# Shaping a minibinder against a Burkholderiales adenylate kinase

The target is an adenylate kinase from Burkholderiales, and the sequence shown may be a single domain of it.

Target sequence: MRILITGAAGSGTTTLARSLASALNVRSVEADDFFWLPTEVPYTVRRPIEERLRLMEEALRAPGAVVAGSIMGWGQSLEDTFDLIVFLHVDTATRVQRLIDRETARFGRADPAFIEWAAQYDDGPPEGRSLARHNAWLSERTCPVLRLTGTIPIETQVRQILQCLS

The binding site combines a long loop, helical segments on either side of it, and a second, largely helical patch from later in the chain. The binder is an 82-residue protein with three helices.

Starting design: SLKKKIKKAKKVIKRYVKYEKKVFENNGESDDIDGITLEELEKKQYEFAVKYIKKYDKSDEDDISDKKVLQIIATFNRMFFQ

Modelled complex:
């Protein structure tokens, strides 16, 4: 069972992935943990693409996994390996507030450039990390895509996913 | 301006994504993209982050640490790279 939970920064993909993985008795993994090496300052050293893909394939071996995050551009073989893709959308105001809180907790402040960038997701251009880019990418997938609102209770989100799988 | 710096960082990061795709398609054998190497792209990213710190954090050039530069790089990587 291979499930991808994706959406904008602050949409709650990690939380949903953990809850769903528990319900399915599989592991949850973060896509960013495969893309970036675990350095003291995170998000600064990329993992070589061959190693990234090998480690992800290992993580997806039976019984499977729930992947949280983005794997856009990692290669069509991986991008089309999932049994279901769940896309989380959260309104900009809620998502931005979640990001401000998370960034302040992690780094002592929320960088204004990062928050401004995140706030542009719904209306941003297709060449950026935007709703338009994510919608275009989702339309090219070969498996079912379930769209959810990431502000409904997590238990309800899990229930709707489980109904889709049955 | 901040908009100009975001646009420049976005261009650099788009080159990284394009380069990774080319390297993967060529079985990891390509040393450059559009006449610029991965090492040159990383150097430009570092130089951009230093300039960003000087303009927005009012840091003395002598006081700019690698850790501070990497934190700025991390911020822009999260914007534009997956």
């Amino acid at each position: 069972m291979r499930i991808l939970i994706t959406g904008a920064a602050g949409s709650g993909t990690t939380t949903l992935a953990r809850s769903l993985a528990s319900a399915l008795n599989v592991r949850s993994v973060e896509a960013d943990d495969f893309f970036w090496l675990p350095t003291e300052v995170p998000y600064t050293v990329r993992r070589p693409i061959e190693e990234r893909l090998r480690l992800m394939e290992e993580a997806l071996r039976a019984p499977g996994a729930v992947v949280a995050g983005s794997i856009m551009g990692w290669g069509q073989s991986l991008e089309d390996t999932f049994d279901l893709i769940v896309f989380l959308h959260v309104d900009t105001a809620t998502r931005v507030q979640r990001l401000i809180d998370r960034e302040t907790a992690r780094f002592g402040r929320a960088d204004p450039a990062f928050i401004e960038w995140a706030a542009q997701y719904d209306d941003g251009p297709p060449e950026g990390r935007s709703l338009a880019r994510h919608n275009a990418w989702l339309s090219e997938r070969t498996c079912p895509v379930l769209r959810l609102t990431g502000t409904i209770p997590i238990e309800t989100q899990v229930r709707q996913i489980l109904q889709c799988l049955s | 301006s901040l908009k100009k710096k975001i646009k420049k960082a976005k261009k650099v990061i788009k080159r990284y994504v394009k380069y990774e795709k080319k390297v993967f398609e060529n079985n990891g054998e390509s040393d450059d993209i559009d006449g610029i190497t991965l090492e040159e792209l990383e150097k430009k990213q570092y130089e951009f982050a230093v300039k960003y710190i000087k303009k927005y954090d009012k840091s003395d050039e002598d006081d700019i640490s690698d850790k501070k530069v990497l934190q700025i790089i991390a911020t822009f990587n999260r914007m534009f790279f997956q």

Every structure and binding change described here is computed, not measured. Each mutant is compared with the working design, meaning the best one so far, and all substitutions are in the binder.

## 1. N27Q

With the starting design as the baseline, N27Q leaves predicted affinity about level. In binder helix 1, Asn27 only grazes target Glu50, while glutamine, one methylene longer, rests against target Ile49. The new contact brings no clear benefit, and Asn27 stays.

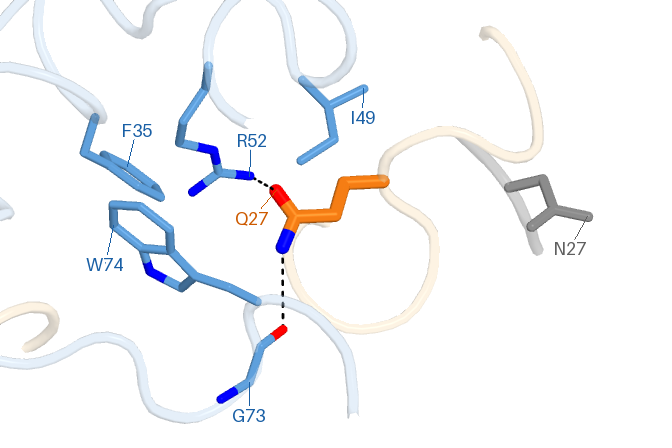
N27Q near target Ile49 and Arg52, with the old side chain gray, the new one orange and target residues blue. Dashes in these pictures mark polar contacts in a single prediction; only those that persist from model to model count as bonds in the text.

## 2. R78M

In the model, R78M seems not to matter for binding. Arg78, in binder helix 3, lies against target Tyr43, Phe107 and Phe114 and forms a salt bridge with Glu103, but also sits near the positive Arg106. Methionine keeps only the Tyr43 contact, while binder Leu2 picks up target Pro112. Losing an attraction and a repulsion together may roughly cancel. Arg78 is retained.

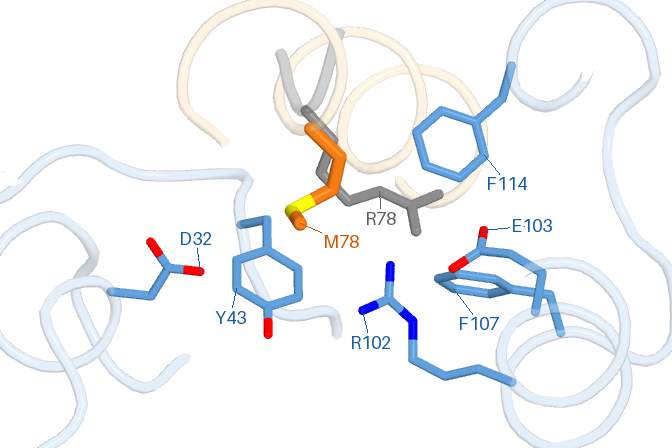
R78M with target Tyr43, Glu103, Phe107 and Phe114.

## 3. N77Y

As a result of N77Y, predicted affinity decreases. Asn77, in binder helix 3, contacts target Trp36 and hydrogen-bonds to the backbone of Tyr43. Tyrosine touches Trp36 and Thr44 but loses that bond. Extra bulk appears to be a poor exchange for a well-placed amide, so the substitution is dropped.

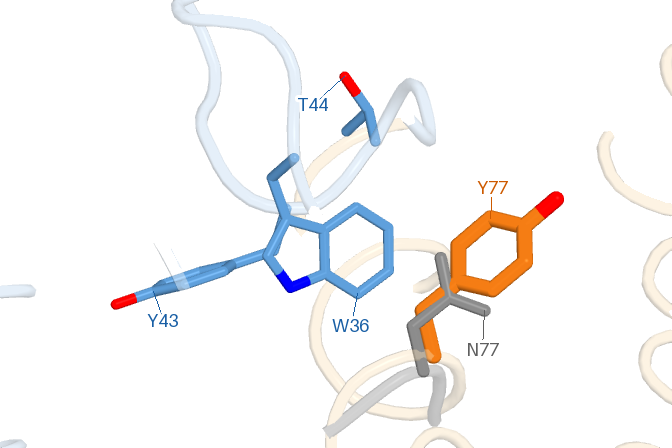
N77Y with target Trp36, Tyr43 and Thr44.

## 4. L2I

My read on L2I is that it probably makes no real difference to predicted affinity. At the start of binder helix 1, Leu2 rests on target Ala113, whereas isoleucine only brushes Pro112. The original contact seems to contribute little, and the working design is unchanged.

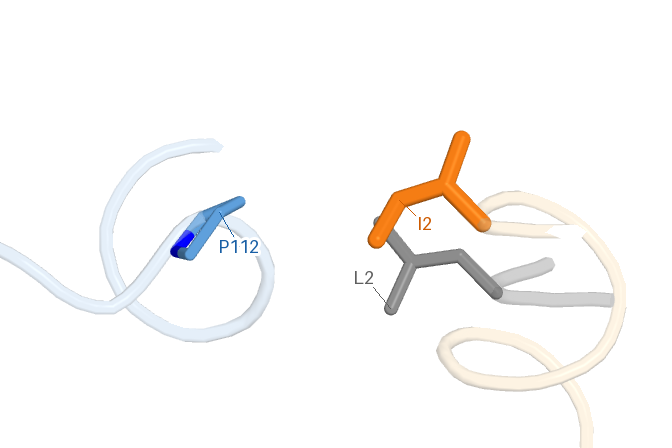
L2I beside target Pro112.

## 5. K21Q

Predicted affinity is essentially unaltered by K21Q. Neither lysine nor glutamine makes a lasting target contact from this position in binder helix 1, which may be why the charge is dispensable. Binder Ile6 gains a contact with target Ala113, to no evident advantage. Lys21 stays.

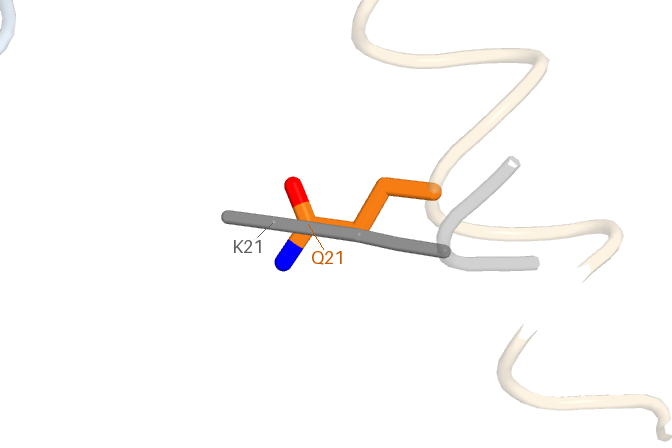
K21Q, with no target residue close enough to be drawn.

## 6. R78A

Against the working design, R78A lowers predicted affinity. Alanine keeps none of the arginine's target contacts, and binder Thr75 also loses target Asp111. A new hydrogen bond from binder Gln82 to target Arg102 does not make up for this. Since methionine is tolerated, the likely problem is that alanine is too short to reach target Tyr43. The mutant is set aside.

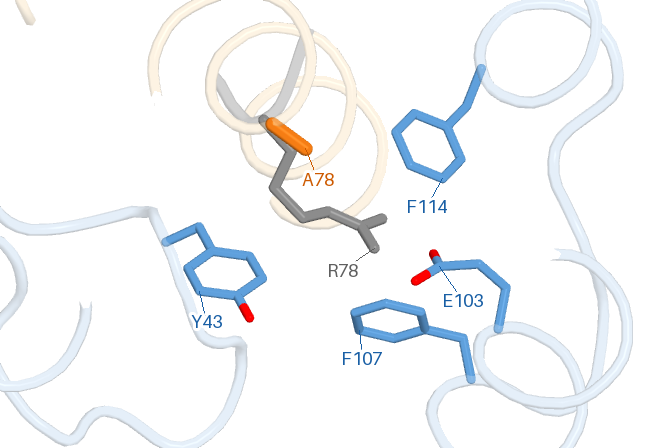
R78A with target Tyr43, Glu103, Phe107 and Phe114.

## 7. R78L

R78L appears to have little bearing on modelled binding. Like methionine, leucine gives up the salt bridge and retains only target Tyr43. The binder shifts, bringing its Gln71 onto target Phe107 while its Thr75 and Met79 leave Asp111 and Ala113.

Together, the three variants suggest that position 78 needs enough side chain to cover Tyr43, with the charge optional. The working design keeps arginine.

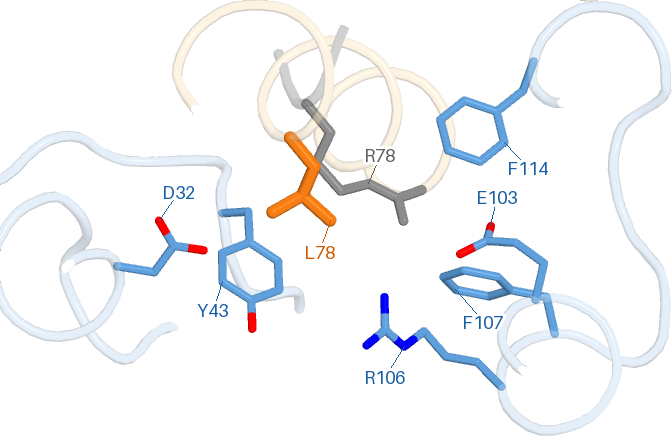
R78L with target Tyr43, Glu103, Arg106, Phe107 and Phe114.

## 8. F24A

After F24A, predicted affinity holds. Phe24, in binder helix 1, lies against target Ile49 and Leu53, while alanine just skims Gly73. Removing a ring from a hydrophobic contact is often costly, and the contacts do not explain why it is tolerated here. Phe24 remains.

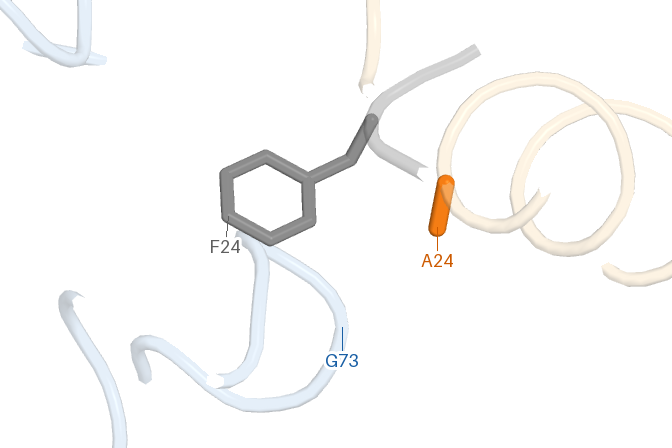
F24A beside target Gly73.

## 9. A74D

I read A74D as a large gain in predicted affinity. Position 74, in binder helix 3, contacts target Tyr43 both before and after, and the aspartate makes no salt bridge of its own.

What changes is the pose. Binder Tyr16 settles against target Thr44 and Val45, and binder Tyr19 also reaches Val45. Meanwhile, binder Leu70, Arg78 and Met79 lose their contacts with target Thr44, Phe107 and Ala113, respectively. The gain may come from seating helix 1 better on the target loop, although the contacts do not show why aspartate prompts the move. This mutant becomes the working design.

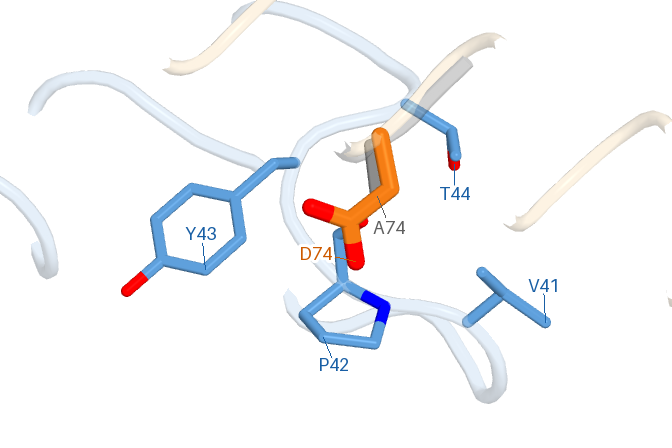
A74D with target Val41, Pro42, Tyr43 and Thr44.

## 10. Y16N

Predicted affinity improves with Y16N. In binder helix 1, the tyrosine ring lying on target Thr44 and Val45 gives way to an asparagine that hydrogen-bonds to the Thr44 backbone. Binder Leu70 and Ile73 now meet Thr44 too, and binder Glu29 is no longer in a like-charge pairing with target Glu50.

The small amide plausibly satisfies a backbone group while leaving room for helix 3 to close in. Y16N joins A74D in the working design.

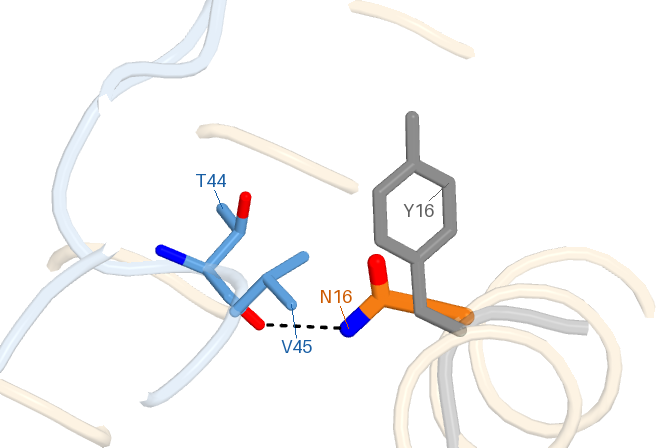
Y16N with target Thr44 and Val45.

## 11. Y19F

Relative to the new working design, Y19F keeps predicted affinity near baseline. Either ring rests on target Val45 from binder helix 1, so the hydroxyl seems unnecessary. Elsewhere, binder Gln82 loses a hydrogen bond to target Asp32 and binder Glu29 approaches target Glu50, with no clear net cost. Tyr19 stays.

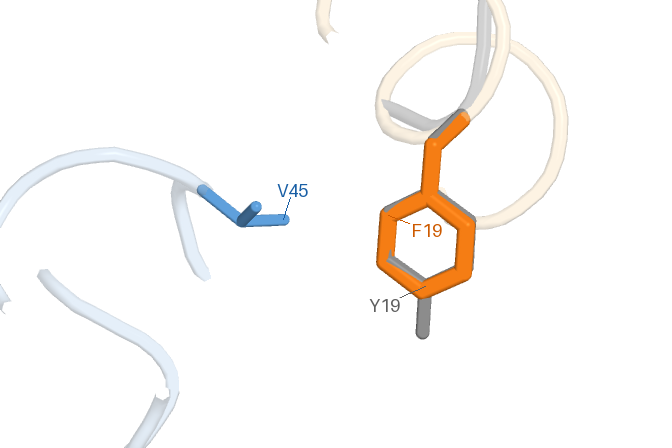
Y19F beside target Val45.

## 12. N27E

N27E seems not to affect computed binding appreciably. In the current pose, binder Asn27 sits against target Pro48. Glutamate preserves that contact but puts a negative charge near target Glu51, where solvent may screen the repulsion. As with glutamine earlier, nothing is gained, and asparagine is kept.

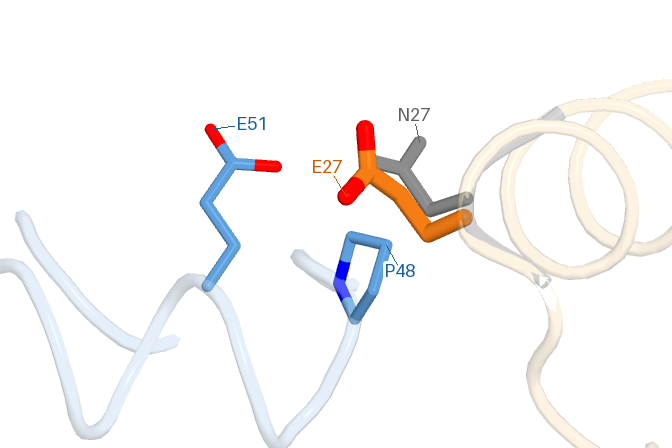
N27E with target Pro48 and Glu51.

## 13. K55S

With K55S, predicted affinity holds steady. Lys55, in binder helix 2, forms a salt bridge with target Glu116, while serine has no persistent partner. Binder Tyr52 gains a hydrogen bond to target Arg109, and binder Met79 gains a contact with target Phe114. These may compensate, or the bridge may be worth little, as is common on protein surfaces. The substitution is not carried forward.

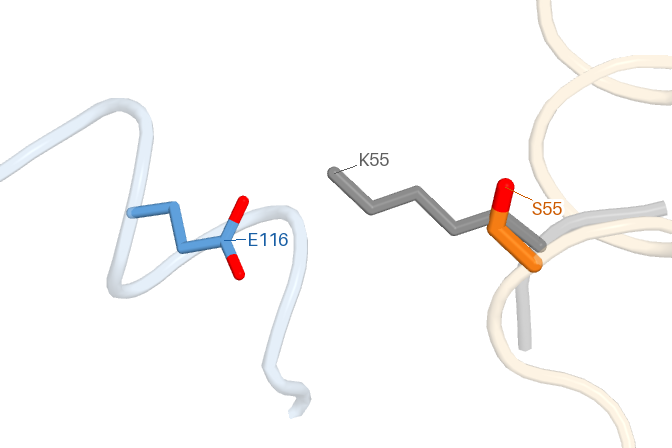
K55S with target Glu116.

## 14. Q71L

My reading of Q71L is that predicted affinity probably stays much the same. In binder helix 3, Gln71 hardly reaches target Val41, whereas leucine makes a proper hydrophobic contact with it. However, neighboring binder Leu70 loses target Thr44, so one contact may simply replace another. Gln71 stays.

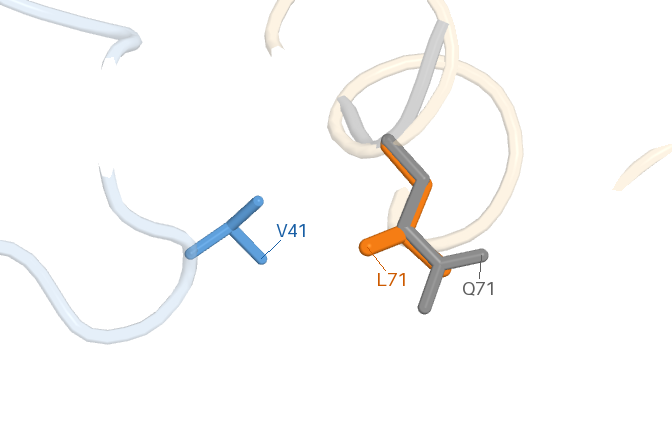
Q71L beside target Val41.

## 15. L70T

Predicted affinity is compromised by L70T. Leu70, in binder helix 3, spans target Val41 and Thr44, but the shorter, more polar threonine reaches only Val41. Binder Ile73 also loses Thr44 and binder Glu29 nears target Glu50, although binder Asp74 gains Val41.

Q71L loses the contact between Leu70 and Thr44 without penalty, so the cost here more likely reflects a broader thinning of hydrophobic packing on the loop. Leucine is retained.

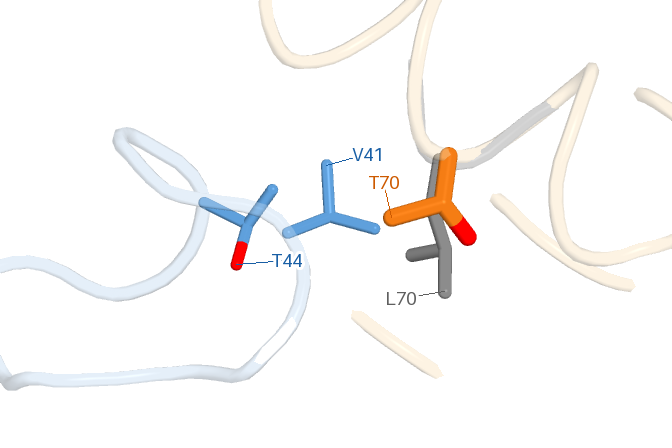
L70T with target Val41 and Thr44.

## 16. F81E

Compared with the working design, F81E sharply lowers predicted affinity. Near the end of binder helix 3, Phe81 nestles against target Phe35, Trp36 and Arg46. Of these, glutamate keeps only Phe35, and its new salt bridge to target Arg129 comes with a like charge nearby at Asp32.

The binder loop after helix 1 is disturbed too: its Glu29, Ile33 and Asp34 lose contacts with target Ile49, Arg46 and Phe35, respectively. Binder Met79 gains target Phe114, but the ring appears to be an anchor that neither new contact can replace. Phe81 stays.

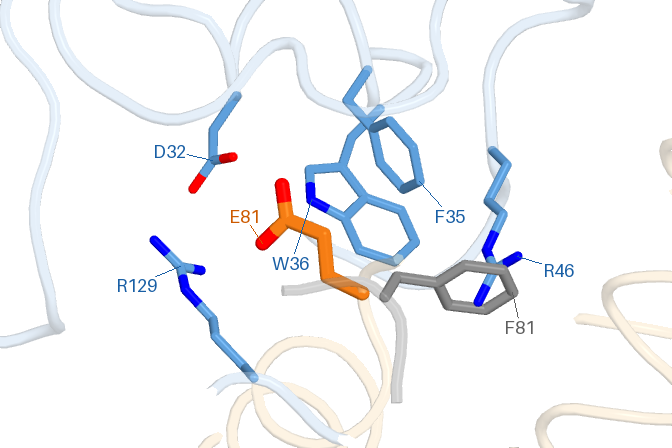
F81E with target Asp32, Phe35, Trp36, Arg46 and Arg129.

## 17. N77L

N77L seems to hurt binding in the model. Like tyrosine at this binder position, leucine touches target Trp36 and Thr44 but lacks the hydrogen bond to the Tyr43 backbone. Binder Leu70 also loses target Thr44, binder Glu29 nears target Glu50, and binder Thr75 gains target Ala113.

Two different side chains, tried on two working designs, lose the same bond and both fare worse, which points to the amide as the useful feature. Asn77 is kept.

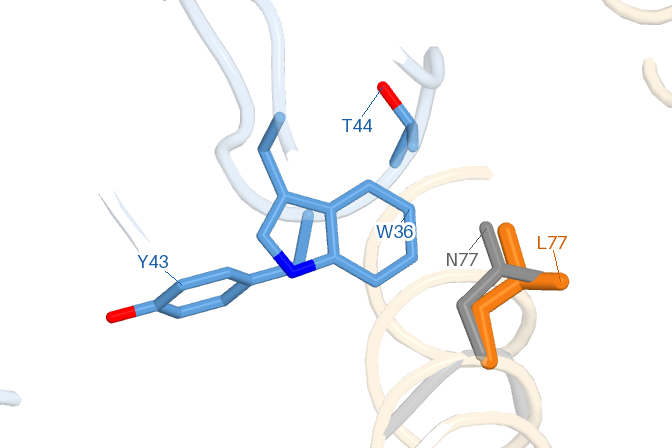
N77L with target Trp36, Tyr43 and Thr44.

## The final design

The best design overall carries A74D and Y16N. Its predicted affinity is far better than that of the starting design, and its interface is modelled with confidence.

Final sequence: SLKKKIKKAKKVIKRNVKYEKKVFENNGESDDIDGITLEELEKKQYEFAVKYIKKYDKSDEDDISDKKVLQIIDTFNRMFFQ

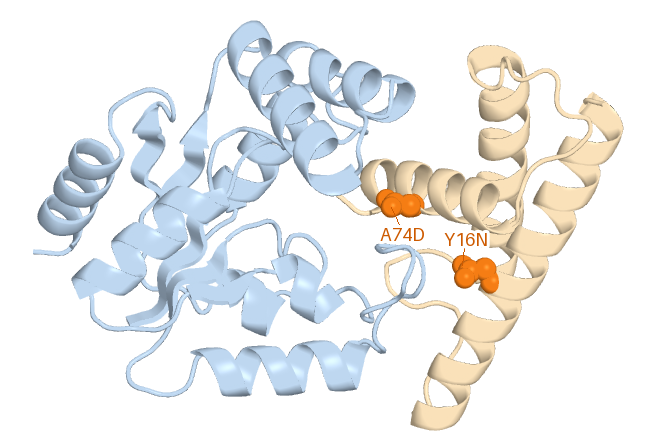
The final complex, with the target pale blue, the binder pale orange and the side chains that differ from the start as orange spheres.

## What this target wants from a binder

The predictions favor a close fit along the target stretch from Phe35 to Arg46. On the binder, that means an aromatic ring at 81 against target Phe35, Trp36 and Arg46, and a hydrophobic side chain of leucine's reach at 70, over target Val41 and Thr44. Asparagines at binder positions 16 and 77 suit the backbone of target Thr44 and Tyr43, respectively. Aspartate is strongly favored over alanine at binder position 74, apparently through its effect on the pose.

In the starting design, binder position 78 needs a side chain long enough to reach target Tyr43, and arginine, methionine and leucine all serve. Binder Glu20 and Asp34 form salt bridges with target Arg46 in the final model, but their contributions are untested. Binder positions 2, 19, 21, 24, 27, 55 and 71 tolerate the substitutions tried, without gaining from them.

The predictions argue against replacing the ring at 81 with an acid, trading the amide at 77 for hydrophobic bulk, or shortening 70 to threonine or 78 to alanine. They favor preserving the packing and backbone hydrogen bonds along the target loop over adding an isolated contact or salt bridge.